The target is methyltransferase type 12.

Target sequence: MITPDTKDWTWVLRARCPECGFDSRAIESGTVPALLRDNAAAWRSLLAEGEATRPRRRPDAWSTLEYACHVRDACRVYDERLTRMLTEDGPSYPNWDQDRTAEEDRYSEQDPARVATELVQAAERLAAHFERVSGEQWQRTGSRSDGAQFTVDSFARYFIHDPVHHLYDVTGNRAV

Starting binder sequence: VFNDDGFEAYDLDDDSDLDDPDYAAHAYHRLLEYVERRGAASASPAQLAYFERVRAAYRRHNQQ

Predicted complex (target, then binder):
């Protein structure tokens, strides 16, 4: 059984992540598309290892393949949330149960090559979407059902931590 | 978690972020997982002292 992560990561907007080194306070939201594309390319490169990405190194931690599925799905969830923040006034969106999704969608059974294609596509869709954000749109708001509050600006800086952190989870390489 | 840095990820001399309840909860659970996996004997006295401060911060934030 995998050990669940903490449920609330919004503290990364207020402090450097001690593990991956990511500091959202040092990130300009306009740079997120480039960071996301670079990150997705790194995941594609990792997934080129094929079946070697499937085994968990420990029973309580996801494999490289499972983390990649998660990053793909995070891009999809956040693209949907971004759409809502840009088209609705102050939407409230549900928490995403990432552990349940991983089990229900059988992450460990997915094809690494297909996951690589899907991850790169999802990341590109979200990156392009962020590139279309301009002017006062950055100040549009949204909230997660647990009470976390975002502007599009803080949402972008919060989001990019996830794929960066999980790249650290599988490689040991820290963000700059 | 592929990477197993444990205490090496944390600055043992800087408790300032422990005032944040969510940071403290994260730090506590990560270090507890590490200690349980590796055993307390694998940690230095300074690392164990830091862990106790993290645990205390976590407990303070979670008092009813």
């Amino acid at each position: 059984m995998i050990t669940p992560d903490t449920k609330d990561w919004t503290w990364v907007l207020r402090a450097r992540c001690p593990e991956c080194g990511f500091d959202s306070r040092a990130i300009e939201s306009g740079t997120v598309p480039a960071l996301l594309r670079d990150n997705a390319a790194a995941w594609r490169s990792l997934l080129a290892e094929g079946e070697a990405t499937r085994p968990r190194r420990r029973p309580d931690a996801w494999s490289t393949l499972e983390y990649a599925c998660h990053v793909r799905d995070a891009c999809r969830v956040y693209d949907e949330r971004l759409t809502r923040m840009l088209t609705e006034d102050g939407p409230s969106y549900p928490n995403w149960d990432q552990d349940r999704t991983a089990e229900e969608d059988r992450y460990s059974e997915q094809d690494p090559a297909r996951v690589a294609t899907e991850l790169v596509q999802a990341a590109e869709r979200l990156a392009a979407h962020f590139e279309r954000v301009s002017g006062e749109q950055w100040q549009r708001t949204g909230s997660r059902s647990d009470g976390a509050q975002f502007t599009v600006d803080s949402f972008a800086r919060y989001f990019i931590h996830d794929p960066v952190h999980h790249l650290y989870d599988v490689t040991g390489n820290r963000a700059v | 978690v592929f990477n197993d840095d444990g205490f090496e990820a944390y600055d043992l001399d800087d408790d300032s972020d422990l005032d944040d309840p969510d940071y403290a909860a994260h730090a506590y659970h990560r270090l507890l997982e590490y200690v349980e996996r590796r055993g307390a004997a694998s940690a230095s006295p300074a690392q164990l002292a830091y862990f106790e401060r993290v645990r205390a911060a976590y407990r303070r934030h979670n008092q009813q």

All structures and binding outcomes here are computed predictions, with no affinity measurements behind them.

The first design makes the swap A9G in a binder loop, and its predicted binding is stronger than that of the starting sequence. A9 rests against target E19, whereas G9 only grazes target P18 and R174. Binder N3 and D5 also lose their contacts with target Y168, and binder D5 loses its salt bridge to target R174. These losses do not explain the gain, though glycine may let the loop adopt a more comfortable backbone conformation. This design becomes the reference, the best so far and the base for further swaps.

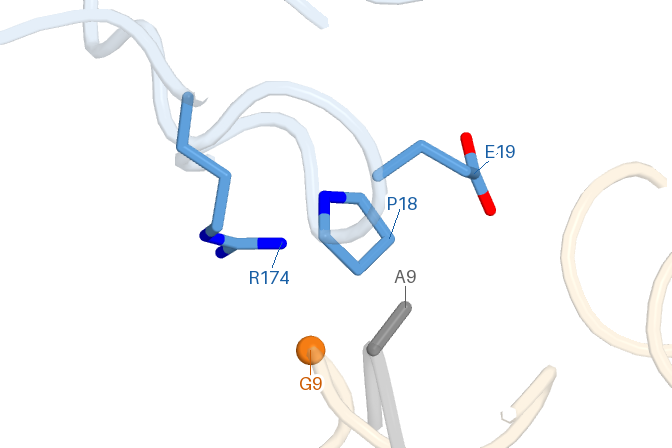
Binder swap A9G, with the old side chain in gray, the new one in orange, and target P18, E19 and R174 in blue. The close-ups each come from a single predicted structure, whose polar contacts are dashed; the text follows the consensus of the predictions, so the two can differ.

Y23I, in binder helix 2, scores far below the reference. Y23 lies against target W11, A15 and P18, a nonpolar patch suited to a broad aromatic ring. With isoleucine, the binder cannot be placed reliably on the target. The shorter, branched side chain probably fails to cover the patch, and Y23 stays.

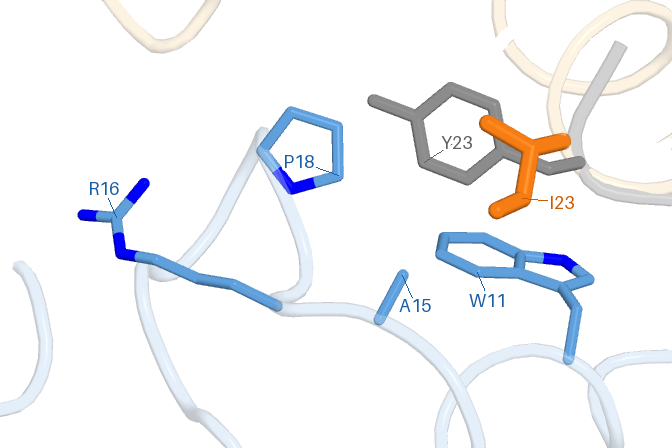
Binder swap Y23I with target W11, A15, R16 and P18.

A25Y, also in helix 2, leaves predicted binding about the same. A25 has no persistent target contact, and the much larger tyrosine only brushes target D5, T6 and K7. The position appears to have room for a ring but little to offer it, and the swap is not kept.

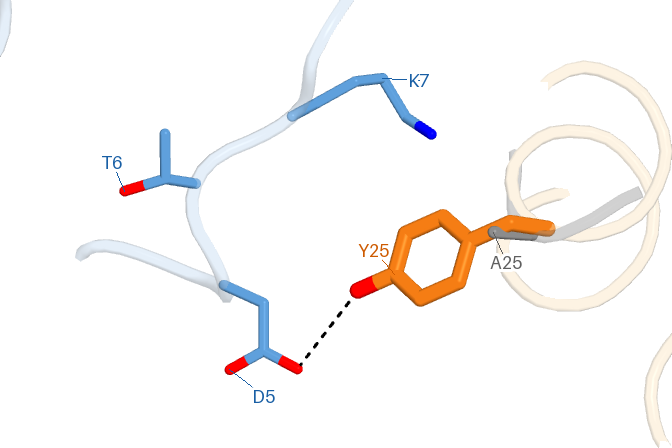
Binder swap A25Y with target D5, T6 and K7.

The combination of D22L, Y23L and H26A in helix 2 is computed to be highly unfavorable. In the reference, all three binder residues touch target W11. D22 also forms a salt bridge with target R14, while H26 lies against target W9 and hydrogen-bonds to target E19. The variant has no dependable bound structure. Stripping two rings and these polar groups from one helix face plausibly undoes the interface, but the effects cannot be separated.

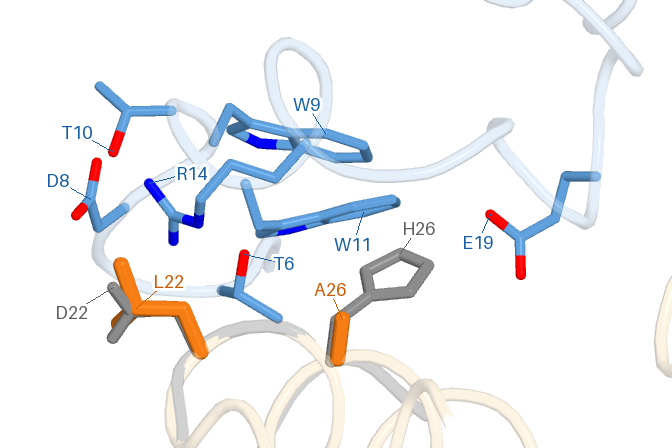
Binder swaps D22L and H26A, overlaid on the reference pose, with target residues including W9, W11, R14 and E19.

A design with A25L scores about level with the reference. Leucine reaches target K7, where alanine has no stable partner, but leaning on a flexible lysine apparently adds little. The binder retains A25.

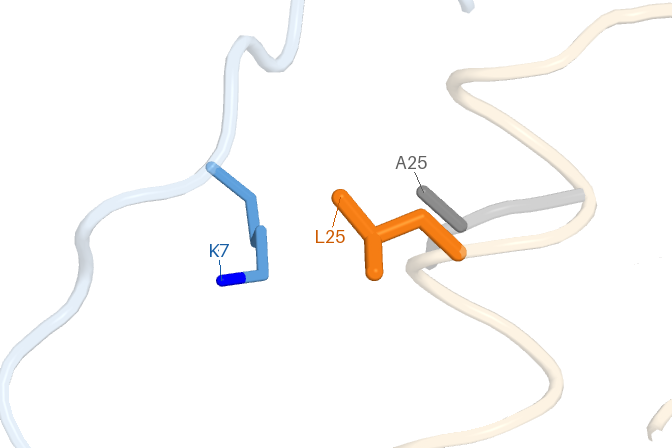
Binder swap A25L with target K7.

With D22E, predicted binding is essentially unchanged. Binder D22 touches target W11 and pairs with target R14, but it also sits against the similarly charged target D8. The longer glutamate keeps the W11 contact and the salt bridge, avoids D8 and hydrogen-bonds to target T10. This seemingly better arrangement brings no net benefit and is not carried forward.

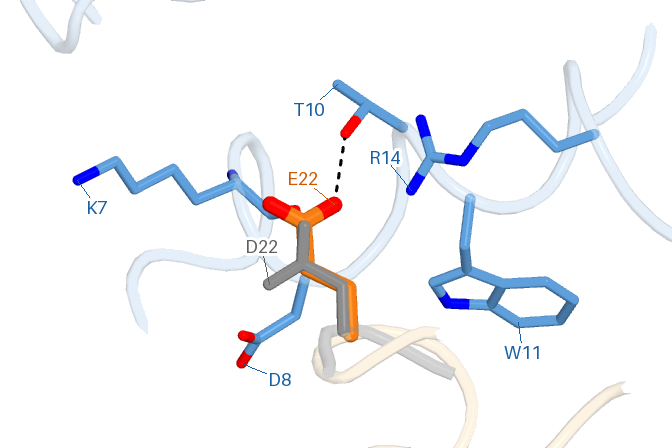
Binder swap D22E with target D8, T10, W11 and R14.

R30E reverses a charge further along helix 2, and predicted binding is weaker. Binder R30 lies against target E19, so a glutamate here brings two carboxylates close together. Repulsion in place of charge complementarity is the likely cost, and the arginine stays.

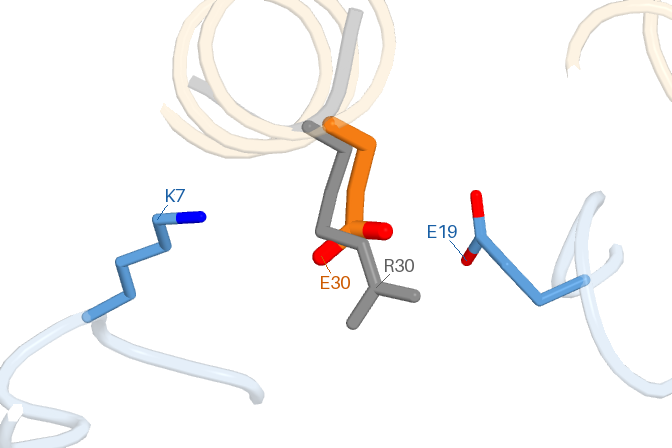
Binder swap R30E with target K7 and E19.

Together, D17P, R38Y and A41S are computed to be roughly neutral. Proline removes the faint contact between binder D17, in helix 1, and target A15. Binder positions 38, in helix 2, and 41, in the following loop, have no lasting contact with the target before or after. A salt bridge appears between binder R37 and target D60 without improving the design overall, and none of the swaps is adopted.

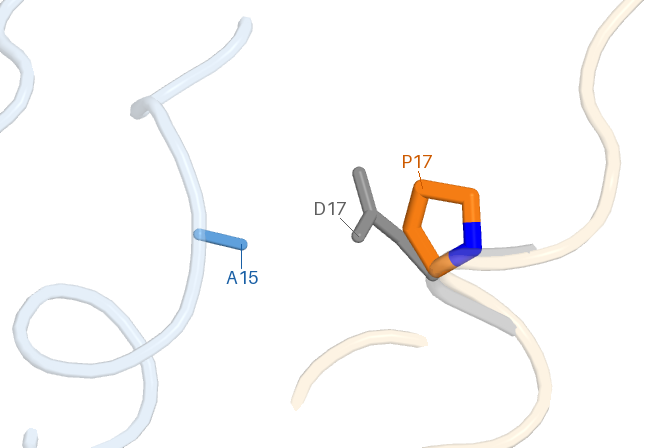
Binder swap D17P with target A15.

Y23W makes predicted binding much weaker. Tryptophan still meets target W11 and P18 but lacks the contact that tyrosine makes with target A15. An aromatic ring alone is evidently insufficient. Taken with Y23I, this suggests that the patch selects for the size and shape of tyrosine.

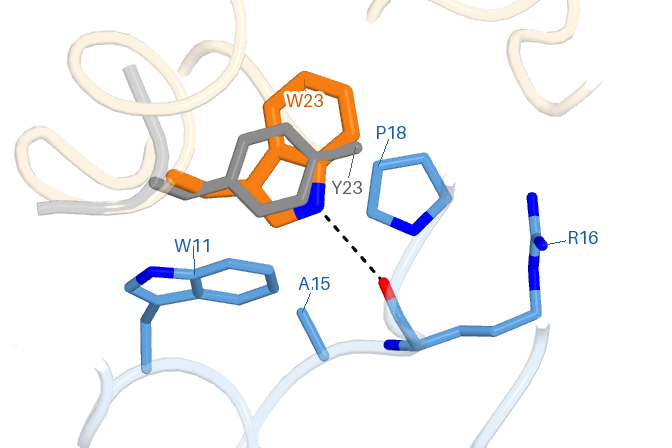
Binder swap Y23W with target W11, A15, R16 and P18.

The design combining D17N, Y23R and A25S scores far below the reference, and its placement on the target is uncertain. In the reference, binder D17 only skims target A15 and binder A25 has no regular partner, whereas Y23 covers target W11, A15 and P18. A charged arginine on that nonpolar surface is the likeliest cause, although this design does not isolate it.

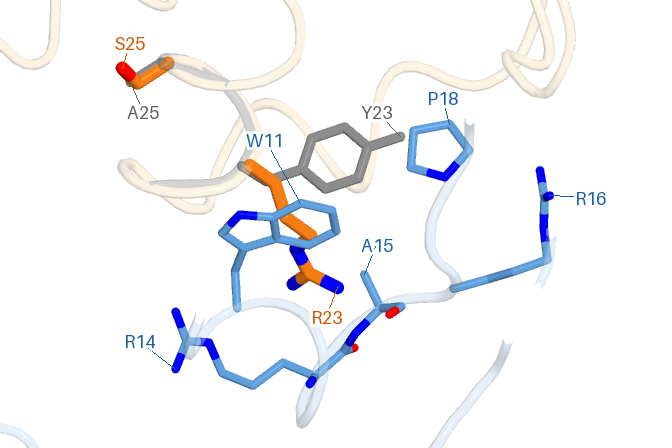
Binder swaps Y23R and A25S, overlaid on the reference pose, with target W11, R14, A15, R16 and P18.

D20S, in the loop leading into helix 2, is computed to be strongly unfavorable. Binder D20 forms a salt bridge with target R14, which a small, neutral serine cannot reproduce, and no reliable complex emerges for the variant. Since nothing else is changed, the result suggests that this charge pair helps anchor the binder. D20 is retained.

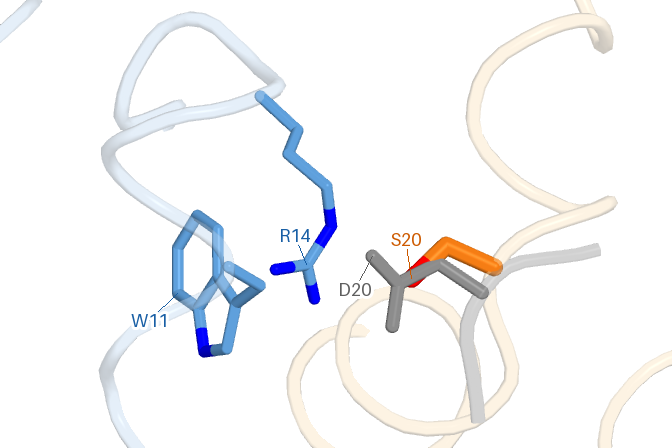
Binder swap D20S with target W11 and R14.

When G9R, D22Y and Y23I are made together, predicted binding is far weaker. The swaps replace the loop glycine near target P18 and R174, an acid paired with target R14, and the ring on the nonpolar patch. The modelled complex is too uncertain to assign new contacts. Y23I causes a large drop by itself and could account for this one, so little can be inferred about the other two swaps.

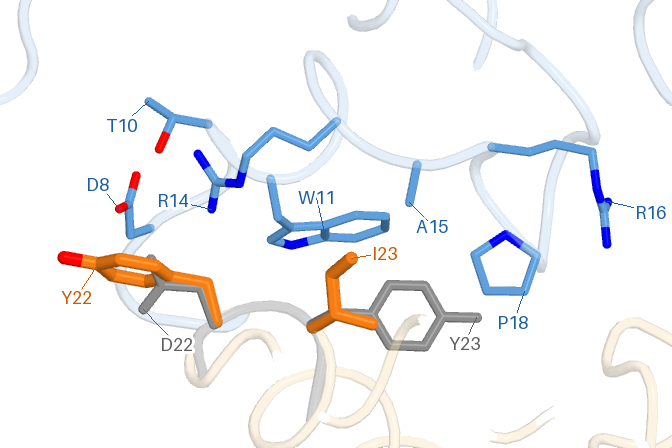
Binder swaps D22Y and Y23I, overlaid on the reference pose, with target residues including D8, W11, R14, A15 and P18.

D22G scores above the reference. Glycine gives up the salt bridge to target R14 and keeps only a light touch on target W11, but it also removes a negative charge beside target D8. Relief of that repulsion may help, particularly as binder D20 remains available to pair with R14. However, D22E also avoids D8 and gains nothing, so the contacts offer only a partial explanation. The reference now carries A9G and D22G.

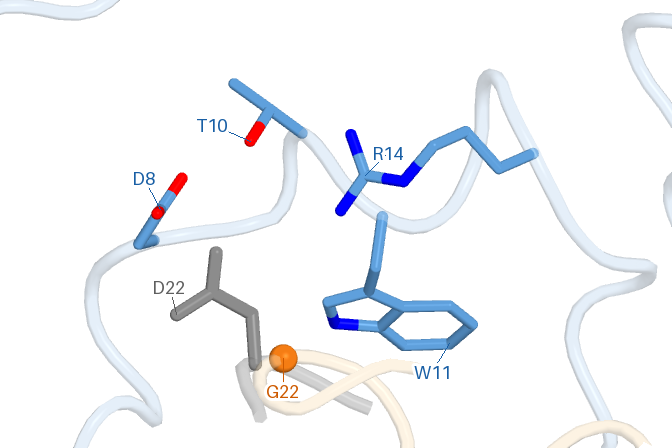
Binder swap D22G with target D8, T10, W11 and R14.

F2Y and D5A in the binder's N-terminal loop, combined with N62Q in helix 3, are computed to be favorable. F2 has no consistent target contact in the reference, whereas Y2 settles against target R57, V170, T171 and G172 and forms a backbone-to-backbone hydrogen bond with target D169. Binder A5 lightly touches target Y168 and binder Q62 grazes target D5, where neither original residue holds a contact.

Elsewhere, binder N3 regains target Y168, binder R30 meets target W9, and binder Y58 hydrogen-bonds to target D5, while binder Y10 loses its hydrogen bond to target E19. Better seating of the N-terminal loop is a plausible source of the gain, but no single swap can be credited. All three enter the reference.

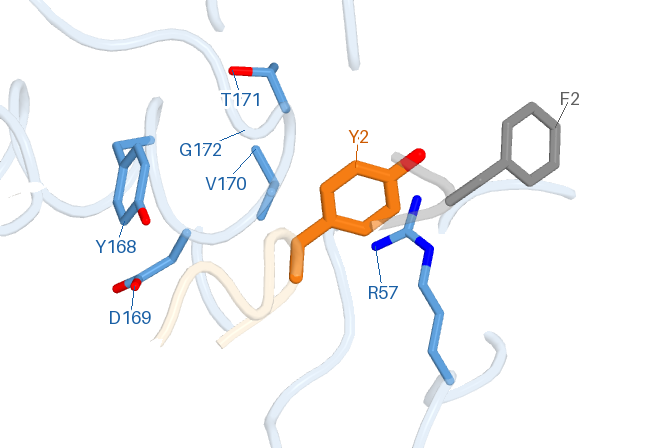
Binder swap F2Y, with the old binder overlaid on the new pose, beside target R57 and Y168 through G172.

A design with Y2F, N3R and H26Y scores below this reference. Binder F2 keeps target R57 but lies against target W62, Y67 and D169 in place of V170 through G172, and the backbone hydrogen bond is lost. Binder position 3 trades target Y168 for contact and a hydrogen bond with the backbone of target G172. Binder Y26 keeps the partners of histidine and adds target P18, while binder R30 leaves target W9. This design alone cannot show which change is costly.

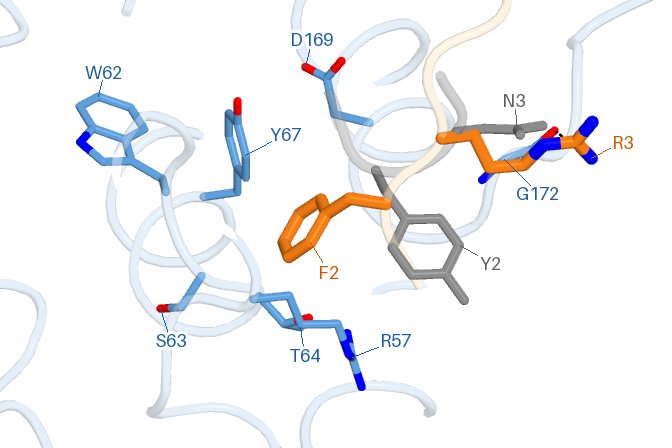
Binder swaps Y2F and N3R with target R57, W62, Y67, D169 and G172.

With H26Y alone, predicted binding is weaker. Like histidine, tyrosine contacts target W9, W11 and E19 and hydrogen-bonds to E19, and it additionally reaches target P18. Its neighbors shift, however: binder A25 loses target D5, and binder H29 moves from target T6 to K7. Further away, binder Y2 loses target G172 and binder N3 gains a hydrogen bond to target Y168. The larger ring may disturb how helix 2 sits, which could also account for the preceding result. H26 stays.

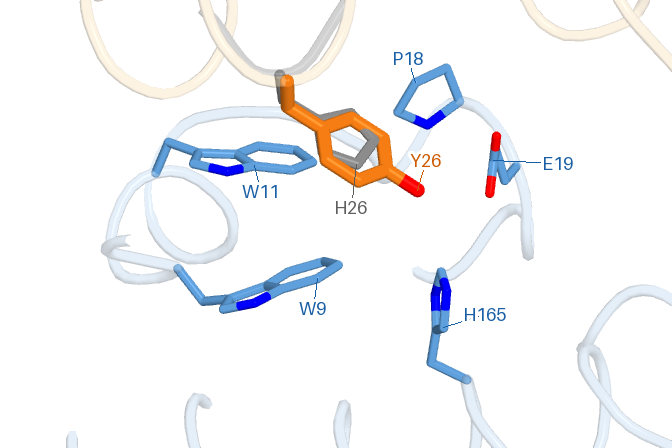
Binder swap H26Y with target W9, W11, P18 and E19.

N3R by itself scores about the same as the reference. Binder N3 rests on target Y168, whereas arginine finds no stable partner, and binder Y2 loses target T171 and G172. These particular loop contacts therefore seem to contribute little. The swap is not kept.

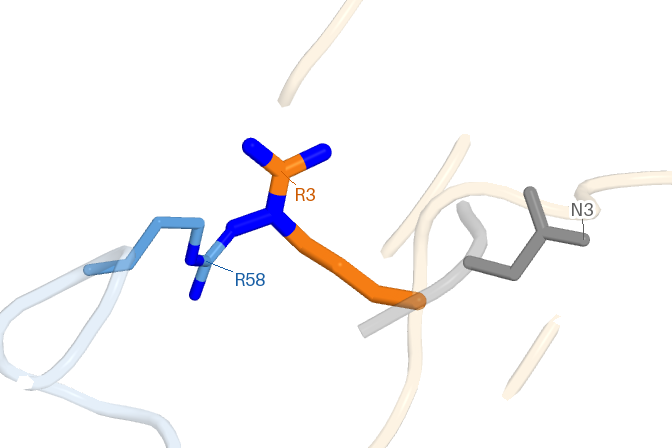
Binder swap N3R, with the old binder overlaid on the new pose, shown with target R58.

The best design overall carries F2Y, D5A, A9G, D22G and N62Q. Its predicted binding is far stronger than that of the starting binder, and its interface is modelled with confidence.

Final binder sequence: VYNDAGFEGYDLDDDSDLDDPGYAAHAYHRLLEYVERRGAASASPAQLAYFERVRAAYRRHQQQ

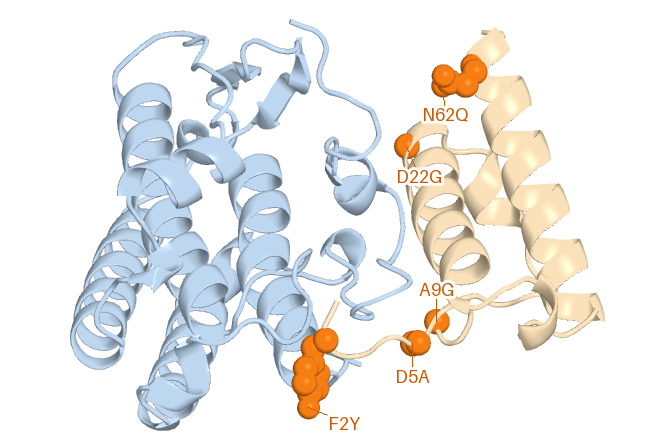
The whole final complex, with the target in pale blue, the binder in pale orange and the side chains that differ from the start as orange spheres.

The predictions favor a binder whose helix 2 and preceding loop closely match the target stretch from W9 to E19. Four binder positions appear to carry this interface: an aspartate at 20 to pair with target R14, a tyrosine at 23 to cover target W11, A15 and P18, a compact histidine at 26 to meet target W9 and W11 and hydrogen-bond to E19, and a positive arginine at 30 to complement E19. Glycine is favored at binder positions 9 and 22, despite making little contact. Binder Y2, A5 and Q62 are favored as a set, with Y2 lying against target R57 and the segment from D169 to G172.

The predictions argue against isoleucine or tryptophan at binder position 23, a neutral serine at 20, a bulkier tyrosine at 26, and an acid at 30 facing target E19. Larger side chains at binder position 25, glutamate at 22 and arginine at 3 are tolerated, but bring no computed gain.